Biochemist: The target is an ArsR family transcriptional regulator from Ignisphaera, possibly just one domain of it: MFVKRRIQQKILEYLKERGEATDKELLEIIGKEFSISYTDLLKILMYLEIEGYIEVKLLKDSFNIVQKTASKRRIL

The starting binder is a nanobody: QLQLVESGGGLVQAGGSMRLSCAASRNIVFLYMGWHRQAPGKQRELVAKIFEDYTNYADSVKGRFTISRDNTKNTVYLQMNSLKVEDTAVYYCAALDLSERRYYWGQGTQVTVSS

Here is the predicted structure of the unmutated complex.
Amino acid sequence: MFVKRRIQQKILEYLKERGEATDKELLEIIGKEFSISYTDLLKILMYLEIEGYIEVKLLKDSFNIVQKTASKRRIL
Amino acid sequence: QLQLVESGGGLVQAGGSMRLSCAASRNIVFLYMGWHRQAPGKQRELVAKIFEDYTNYADSVKGRFTISRDNTKNTVYLQMNSLKVEDTAVYYCAALDLSERRYYWGQGTQVTVSS
Repeated sequence: MFVKRRIQQKILEYLKERGEATDKELLEIIGKEFSISYTDLLKILMYLEIEGYIEVKLLKDSFNIVQKTASKRRIL
Repeated sequence: QLQLVESGGGLVQAGGSMRLSCAASRNIVFLYMGWHRQAPGKQRELVAKIFEDYTNYADSVKGRFTISRDNTKNTVYLQMNSLKVEDTAVYYCAALDLSERRYYWGQGTQVTVSS
């Protein structure tokens, strides 16, 4: 729980600063601080999407992730 | 490839209940799945979605509809209670396969709610 929540927070902080990112970019950034598999990152991203904190769009080779409106960020 | 087959639609009176099923042709454990609907003259809209034990609902159906899944049967369900005429639509099952990065859609099943 502690590590998963910290990873979620880092993802949302990064998206706030950059506006958007690919799943591959997030794996690289998060991998500098945390040990995480690509599969586990995808599960975290789908959790954040289904809870309404991010929007995921399908690209050819990756997912593009955009943080949703600021009002939902305060709930998490 | 993944095939999705919806069933359970039909005619029901307002206030009634109906359960839709979406049978998948393979394991659904790593699928992000949901139900969408399209009423005549309207755009297709999300109704409910499920990933693992997490669910989310459109505001218009929250408290009345329940999405669930049975991994042993490779099936996702939509239990629809307190049905309204406004729920009349074709209901589509959808899945995003994360490993393939690909969406799949079923053929749809008609739900008609009469007053």

How does it sit on the target?

Structural biologist: The structures and binding effects are all computed, so experiments might show something different. Numbering is sequential along each chain and follows no antibody scheme.

CDR1 and CDR2 cover a helical stretch of the target. Binder F30, Y32, F51 and Y54 lie across target K43, M46, Y47 and I50. Target E49 takes a hydrogen bond from binder Y32 and a salt bridge from binder K49, while binder N56 hydrogen-bonds to the backbone of target I50. In CDR3, L96, L98 and Y103 meet a hydrophobic surface formed by target L42, M46, L58 and F63, and binder R101 reaches target D23 and Y38.

Biochemist: What does Y54V+L96Y do to the binder?

Structural biologist: Predicted binding is far weaker, so the start remains the incumbent, our best design so far. Binder Y54 originally rests on target Y47 and I50, and binder L96 on target F63. The variant cannot be placed reliably, leaving its contacts unknown. Valine may be too short or tyrosine too bulky, but the pair does not separate those possibilities.

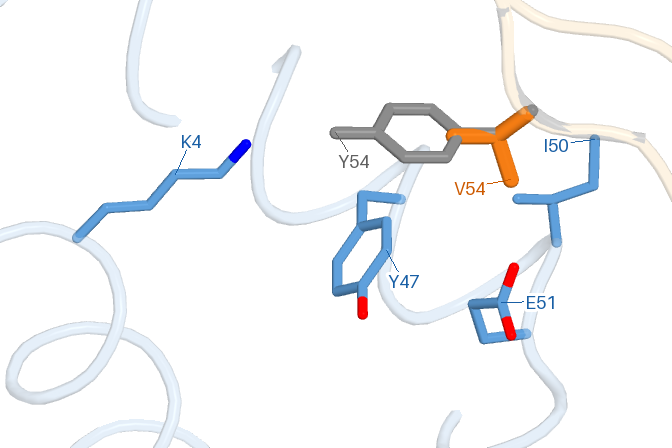
Y54V overlaid on the earlier pose near target Y47 and I50, with the old side chain gray, the new one orange and target residues blue. Only one of the repeated predictions is pictured each time, with dashes for its possible hydrogen bonds; the description keeps to bonds found in a majority of the models.

Biochemist: How about N56Y+R101T?

Structural biologist: That design comes out far behind in the prediction, with no trustworthy binding arrangement. It removes both the amide that bonds to the backbone of target I50 and the arginine that pairs with target D23 and hydrogen-bonds to Y38. Threonine has neither arginine's reach nor its charge, though either substitution could be responsible.

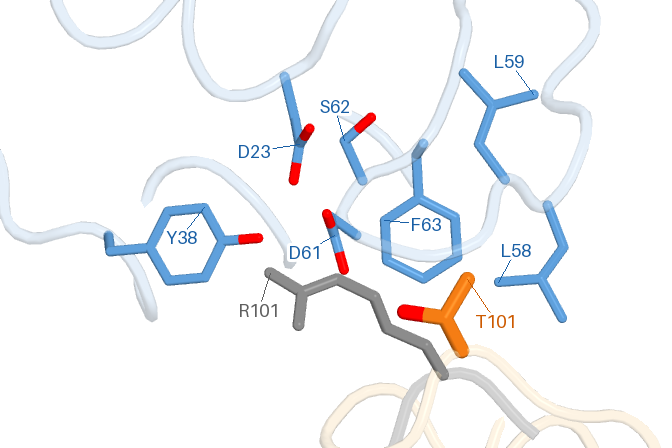
R101T superimposed on the earlier pose, with target D23, Y38 and F63.

Biochemist: And R101H+Y103R?

Structural biologist: Predicted binding is stronger, and this becomes the incumbent. Binder H101 trades arginine's salt bridge for a hydrogen bond to target D23. It keeps the bond to target Y38 and the packing against Y38, D61, S62 and F63, but leaves L58. Binder R103 only grazes target L58, where tyrosine made fuller contact.

Elsewhere, binder F30 gains target L42 and binder L98 gains target F63, while binder N56 stops packing against target I50. The compact histidine may let its neighbours settle better, although this design alone cannot assign the credit.

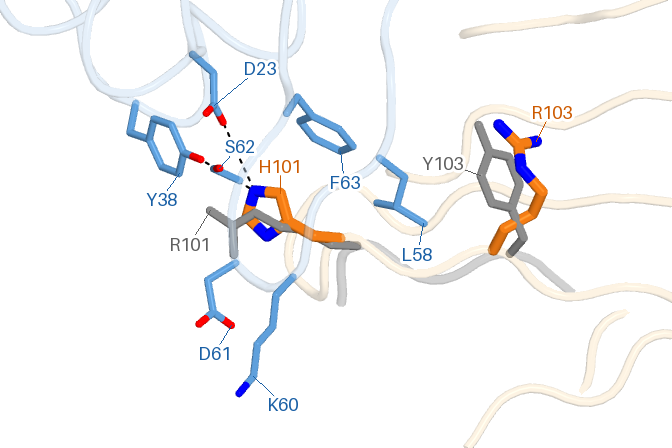
R101H+Y103R beside target D23, Y38, L58 and F63.

Biochemist: With both carried forward, what does F51I do?

Structural biologist: It makes predicted binding much weaker. Binder F51 lies against target K43 and M46, whereas the isoleucine variant finds no dependable pose. Both residues are hydrophobic, so I infer that this spot needs the reach or broad face of a ring.

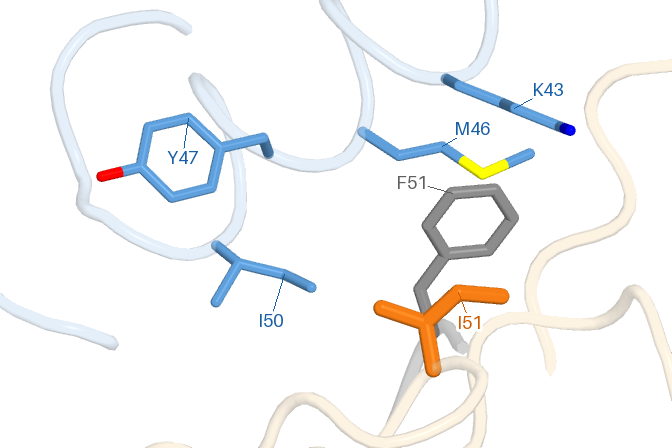
F51I with target K43, M46, Y47 and I50.

Biochemist: What happens with N56I?

Structural biologist: The prediction puts it far behind the incumbent, and its placement is uncertain. Binder N56 hydrogen-bonds to the backbone of target I50, which an isoleucine side chain cannot do. That small polar contact may help hold CDR2 in register.

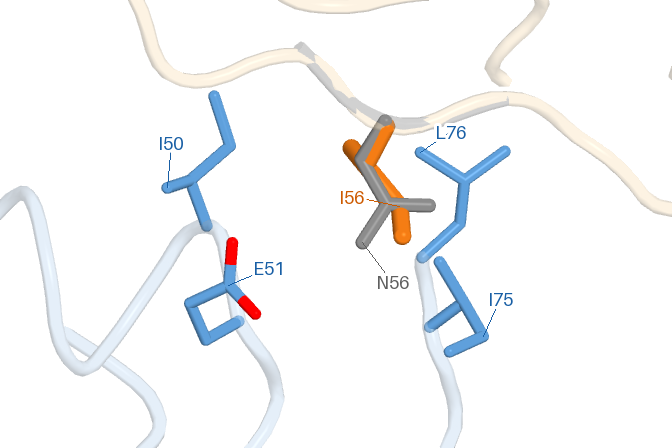
N56I laid over the earlier pose near target I50, E51, I75 and L76.

Biochemist: How does L96F fare?

Structural biologist: Predicted binding is far weaker. Binder L96 touches target F63, and although phenylalanine could in principle stack there, no convincing complex emerges. The space may suit leucine and be too tight for a ring, which would also fit the design containing L96Y.

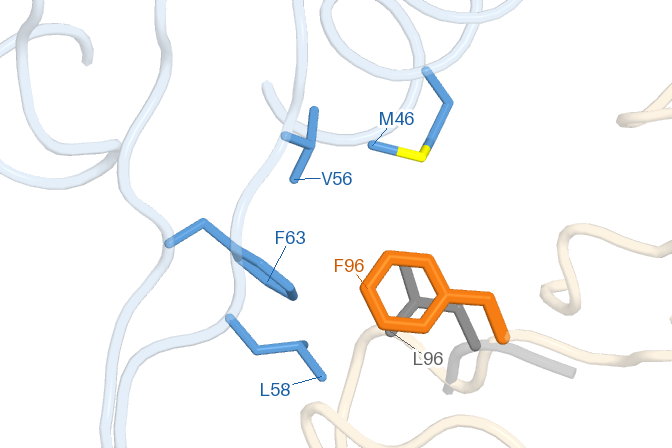
L96F among target M46, V56, L58 and F63.

Biochemist: What about H101M?

Structural biologist: It falls far behind in the prediction. Methionine still lies against target D61, S62 and F63 and adds L58, but histidine's hydrogen bonds to target D23 and Y38 disappear, along with its packing on Y38. Hydrophobic contact apparently cannot make up for leaving those polar groups without their partner.

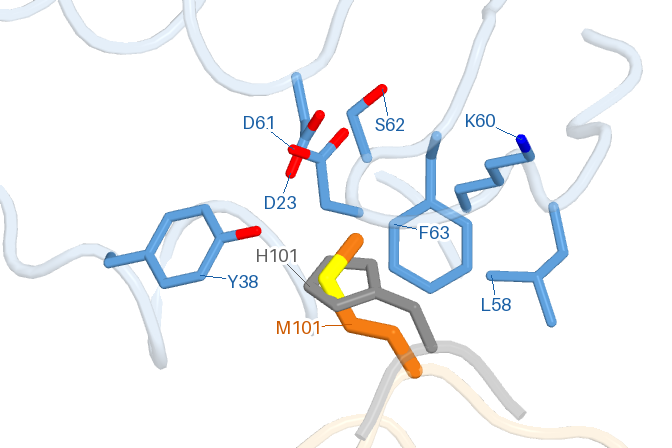
H101M with target D23, Y38, L58 and F63.

Biochemist: And H101R, restoring the original residue while keeping R103?

Structural biologist: Predicted binding is weaker. Arginine recovers the salt bridge to target D23 and still bonds to Y38, but brings its positive charge close to target K24. The contacts of binder F30 with target L42 and binder L98 with target F63 also vanish. This isolates histidine's advantage, which plausibly comes from hydrogen bonding with less repulsion and better packing nearby.

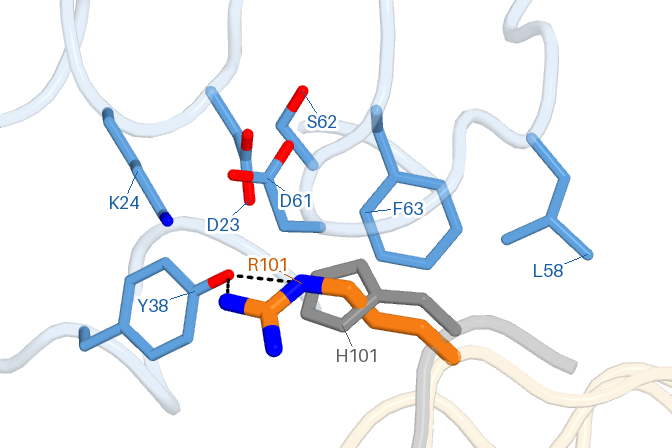
H101R near target D23, K24 and Y38.

Biochemist: What comes of F51Y+Y57I?

Structural biologist: It comes out behind the incumbent in the prediction. Binder Y51 keeps target M46 but loses K43, and binder F30 loses target L42. Binder position 57 makes no lasting target contact with either side chain. The added hydroxyl may disturb the ring's seating, but an indirect effect of Y57I is also possible.

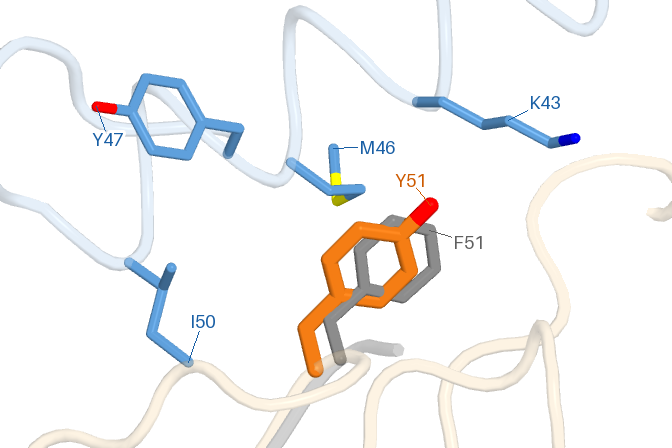
F51Y beside target K43, M46, Y47 and I50.

Biochemist: Where does Y32K+N56K land?

Structural biologist: Predicted binding is about the same, so the incumbent stays. Binder K32 keeps tyrosine's packing on target M46 and I50 and replaces the hydrogen bond to E49 with a salt bridge. Binder K56 loses the backbone bond and merely brushes target I50, E51 and L76, while binder E52 gains a salt bridge to target K43. Gains and losses may cancel, so neither substitution is necessarily neutral alone.

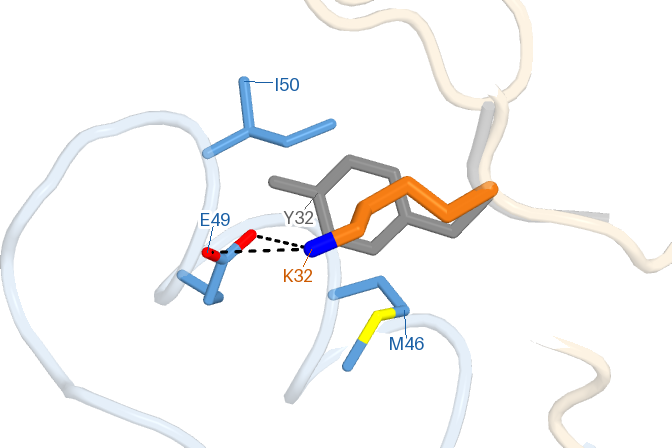
Y32K with target M46, E49 and I50.

Biochemist: What is the effect of E52W+A58I?

Structural biologist: Binding is predicted to be much weaker. Binder E52 only skims target K43, whereas tryptophan rests against it, and binder position 58 has no consistent target contact before or after. Those contacts do not explain the drop. Losing an acid near a lysine could matter, as could a change in the shape of CDR2.

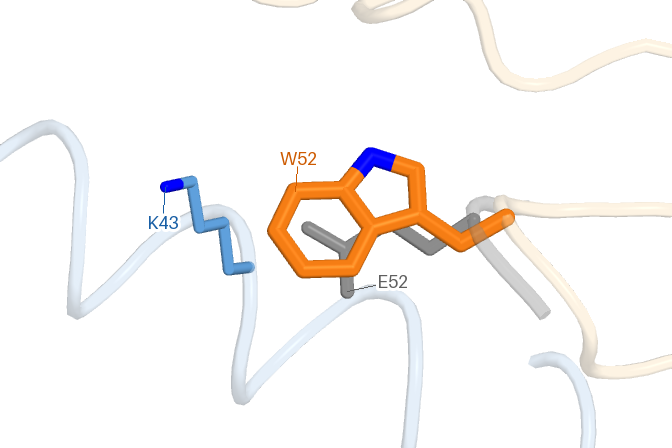
E52W next to target K43.

Biochemist: And T55D+L96F?

Structural biologist: That pair finishes far behind in the prediction and has no reliable pose. In the incumbent, binder T55 hardly reaches target I50, while binder L96 sits against target F63. Since L96F alone already does comparable harm, we learn little about T55D except that it offers no rescue.

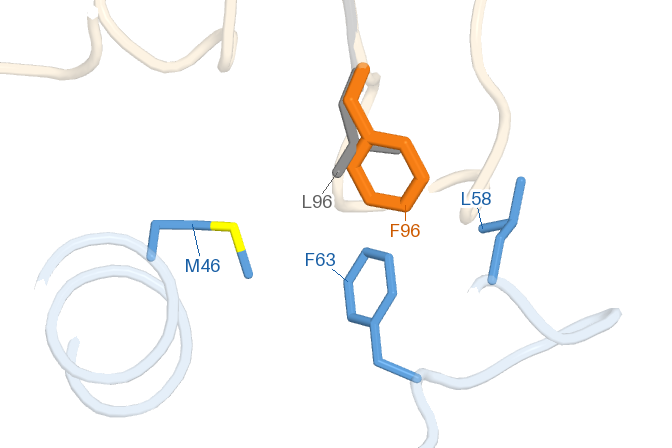
L96F overlaid on the earlier pose with target M46, L58 and F63.

Biochemist: How does L98M compare?

Structural biologist: It is roughly level in the prediction and is not carried forward. Binder L98 contacts target L42, M46 and F63, and methionine keeps L42 and M46. This patch seems to accept either aliphatic side chain, even without the contact to target F63.

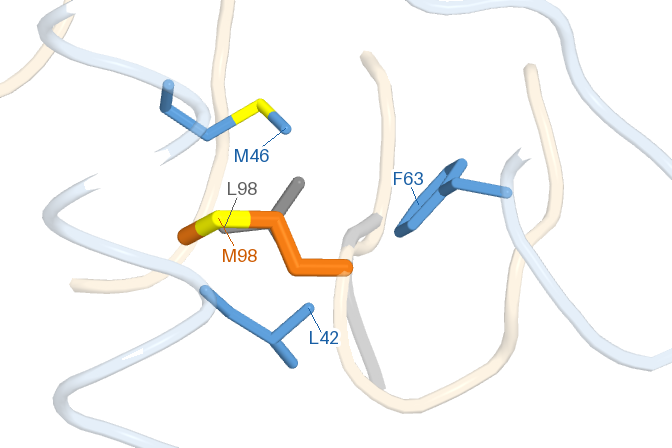
L98M among target L42, M46 and F63.

Biochemist: What does F51W do?

Structural biologist: It comes out ahead in the prediction and becomes the incumbent. Binder W51 retains phenylalanine's contacts with target K43 and M46 and extends to I50. The larger indole probably covers more of the helix's hydrophobic face. That fits the poorer result with the smaller isoleucine, and with tyrosine, which covers less of that face in its paired design.

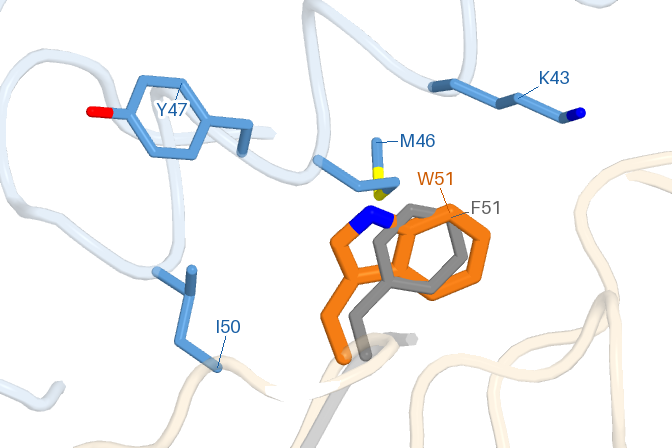
F51W with target K43, M46, Y47 and I50.

Biochemist: With W51 in place, what about Y32M?

Structural biologist: Predicted binding is weaker. Binder Y32 spans target M46, E49 and I50 and hydrogen-bonds to E49, while methionine holds only M46. The position appears to need both a packing surface and a polar tip for the glutamate, a combination that lysine also offers.

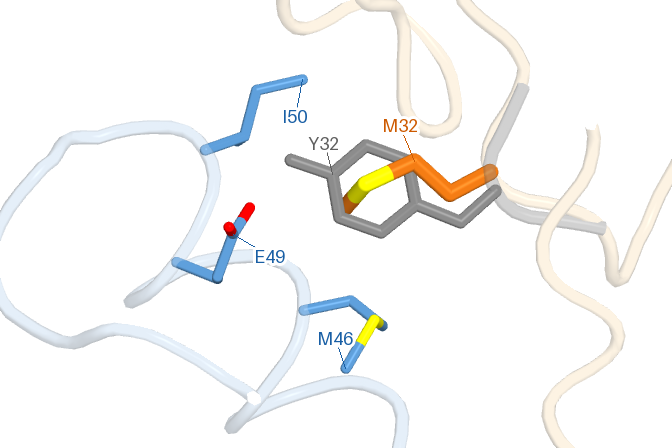
Y32M beside target M46, E49 and I50.

Biochemist: And F30L+Y32R?

Structural biologist: The prediction leaves it far behind. Binder F30 lies against target T39, L42 and K43, but leucine just grazes K43. Binder R32 keeps target M46 and I50 and forms a salt bridge with E49.

The pose also shifts. Binder K49 gains packing on target E49, and binder W51 on target Y47. However, binder L96 leaves target F63, and binder H101 loses its bond to target D23 and its packing on Y38. Either substitution could drive the movement, whose cost to CDR3 seems to outweigh the gains.

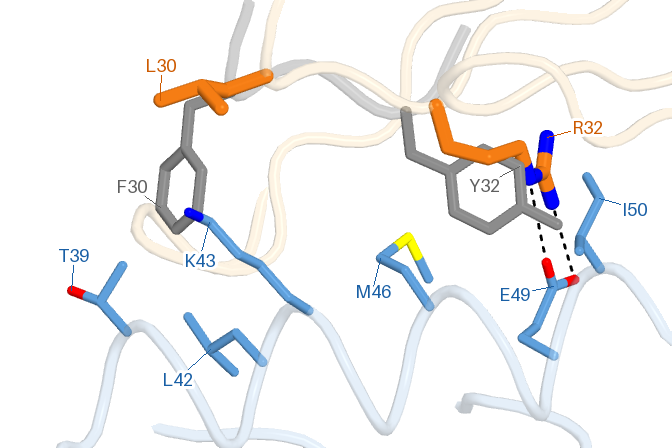
F30L+Y32R with target T39, L42, K43, M46, E49 and I50.

Biochemist: What happens with Y54R?

Structural biologist: Predicted binding is essentially unchanged, and the incumbent stays. Like tyrosine, binder R54 lies along target Y47 and I50, and it adds a salt bridge to target E51. The cost of stripping water from the charges and ordering a flexible side chain may offset that attraction.

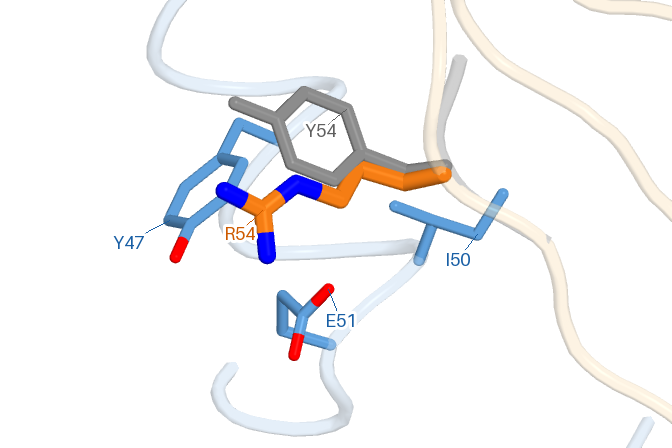
Y54R near target Y47, I50 and E51.

Biochemist: Which design is best overall?

Structural biologist: The one carrying F51W+R101H+Y103R, which has stronger predicted binding than the start and a confidently modelled interface: QLQLVESGGGLVQAGGSMRLSCAASRNIVFLYMGWHRQAPGKQRELVAKIWEDYTNYADSVKGRFTISRDNTKNTVYLQMNSLKVEDTAVYYCAALDLSEHRRYWGQGTQVTVSS

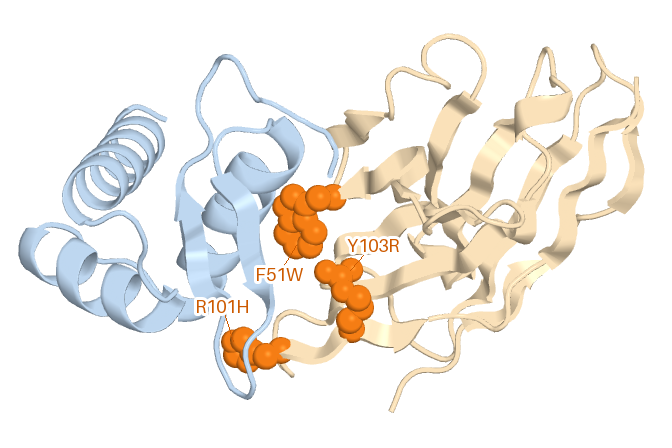
The whole final complex, with the target pale blue, the binder pale orange and the side chains of F51W+R101H+Y103R as orange spheres.

Biochemist: So what does this target want from a binder?

Structural biologist: The predictions favor broad packing over the target's helical face from T39 to I50, supplied by binder F30, Y32, W51 and Y54. Tryptophan does best among the residues tried at binder position 51, while position 54 also accepts arginine. In CDR3, they favor leucine at 96, against target L58 and F63, and leucine or methionine at 98, against target L42 and M46.

They also favor well-placed polar partners: binder H101 for target D23 and Y38, binder Y32 for target E49, and binder N56 for the backbone of target I50. Binder K49 also pairs with target E49 and joins framework L46 against target I75, though neither binder position is varied here. Binder R103 has no demonstrated benefit of its own.

On the binder, the predictions argue against a ring at 96, isoleucine at 51 or 56, and methionine in place of the hydrogen-bonding residues at 32 or 101. They also give little reason to chase salt bridges, since no design that adds one comes out ahead.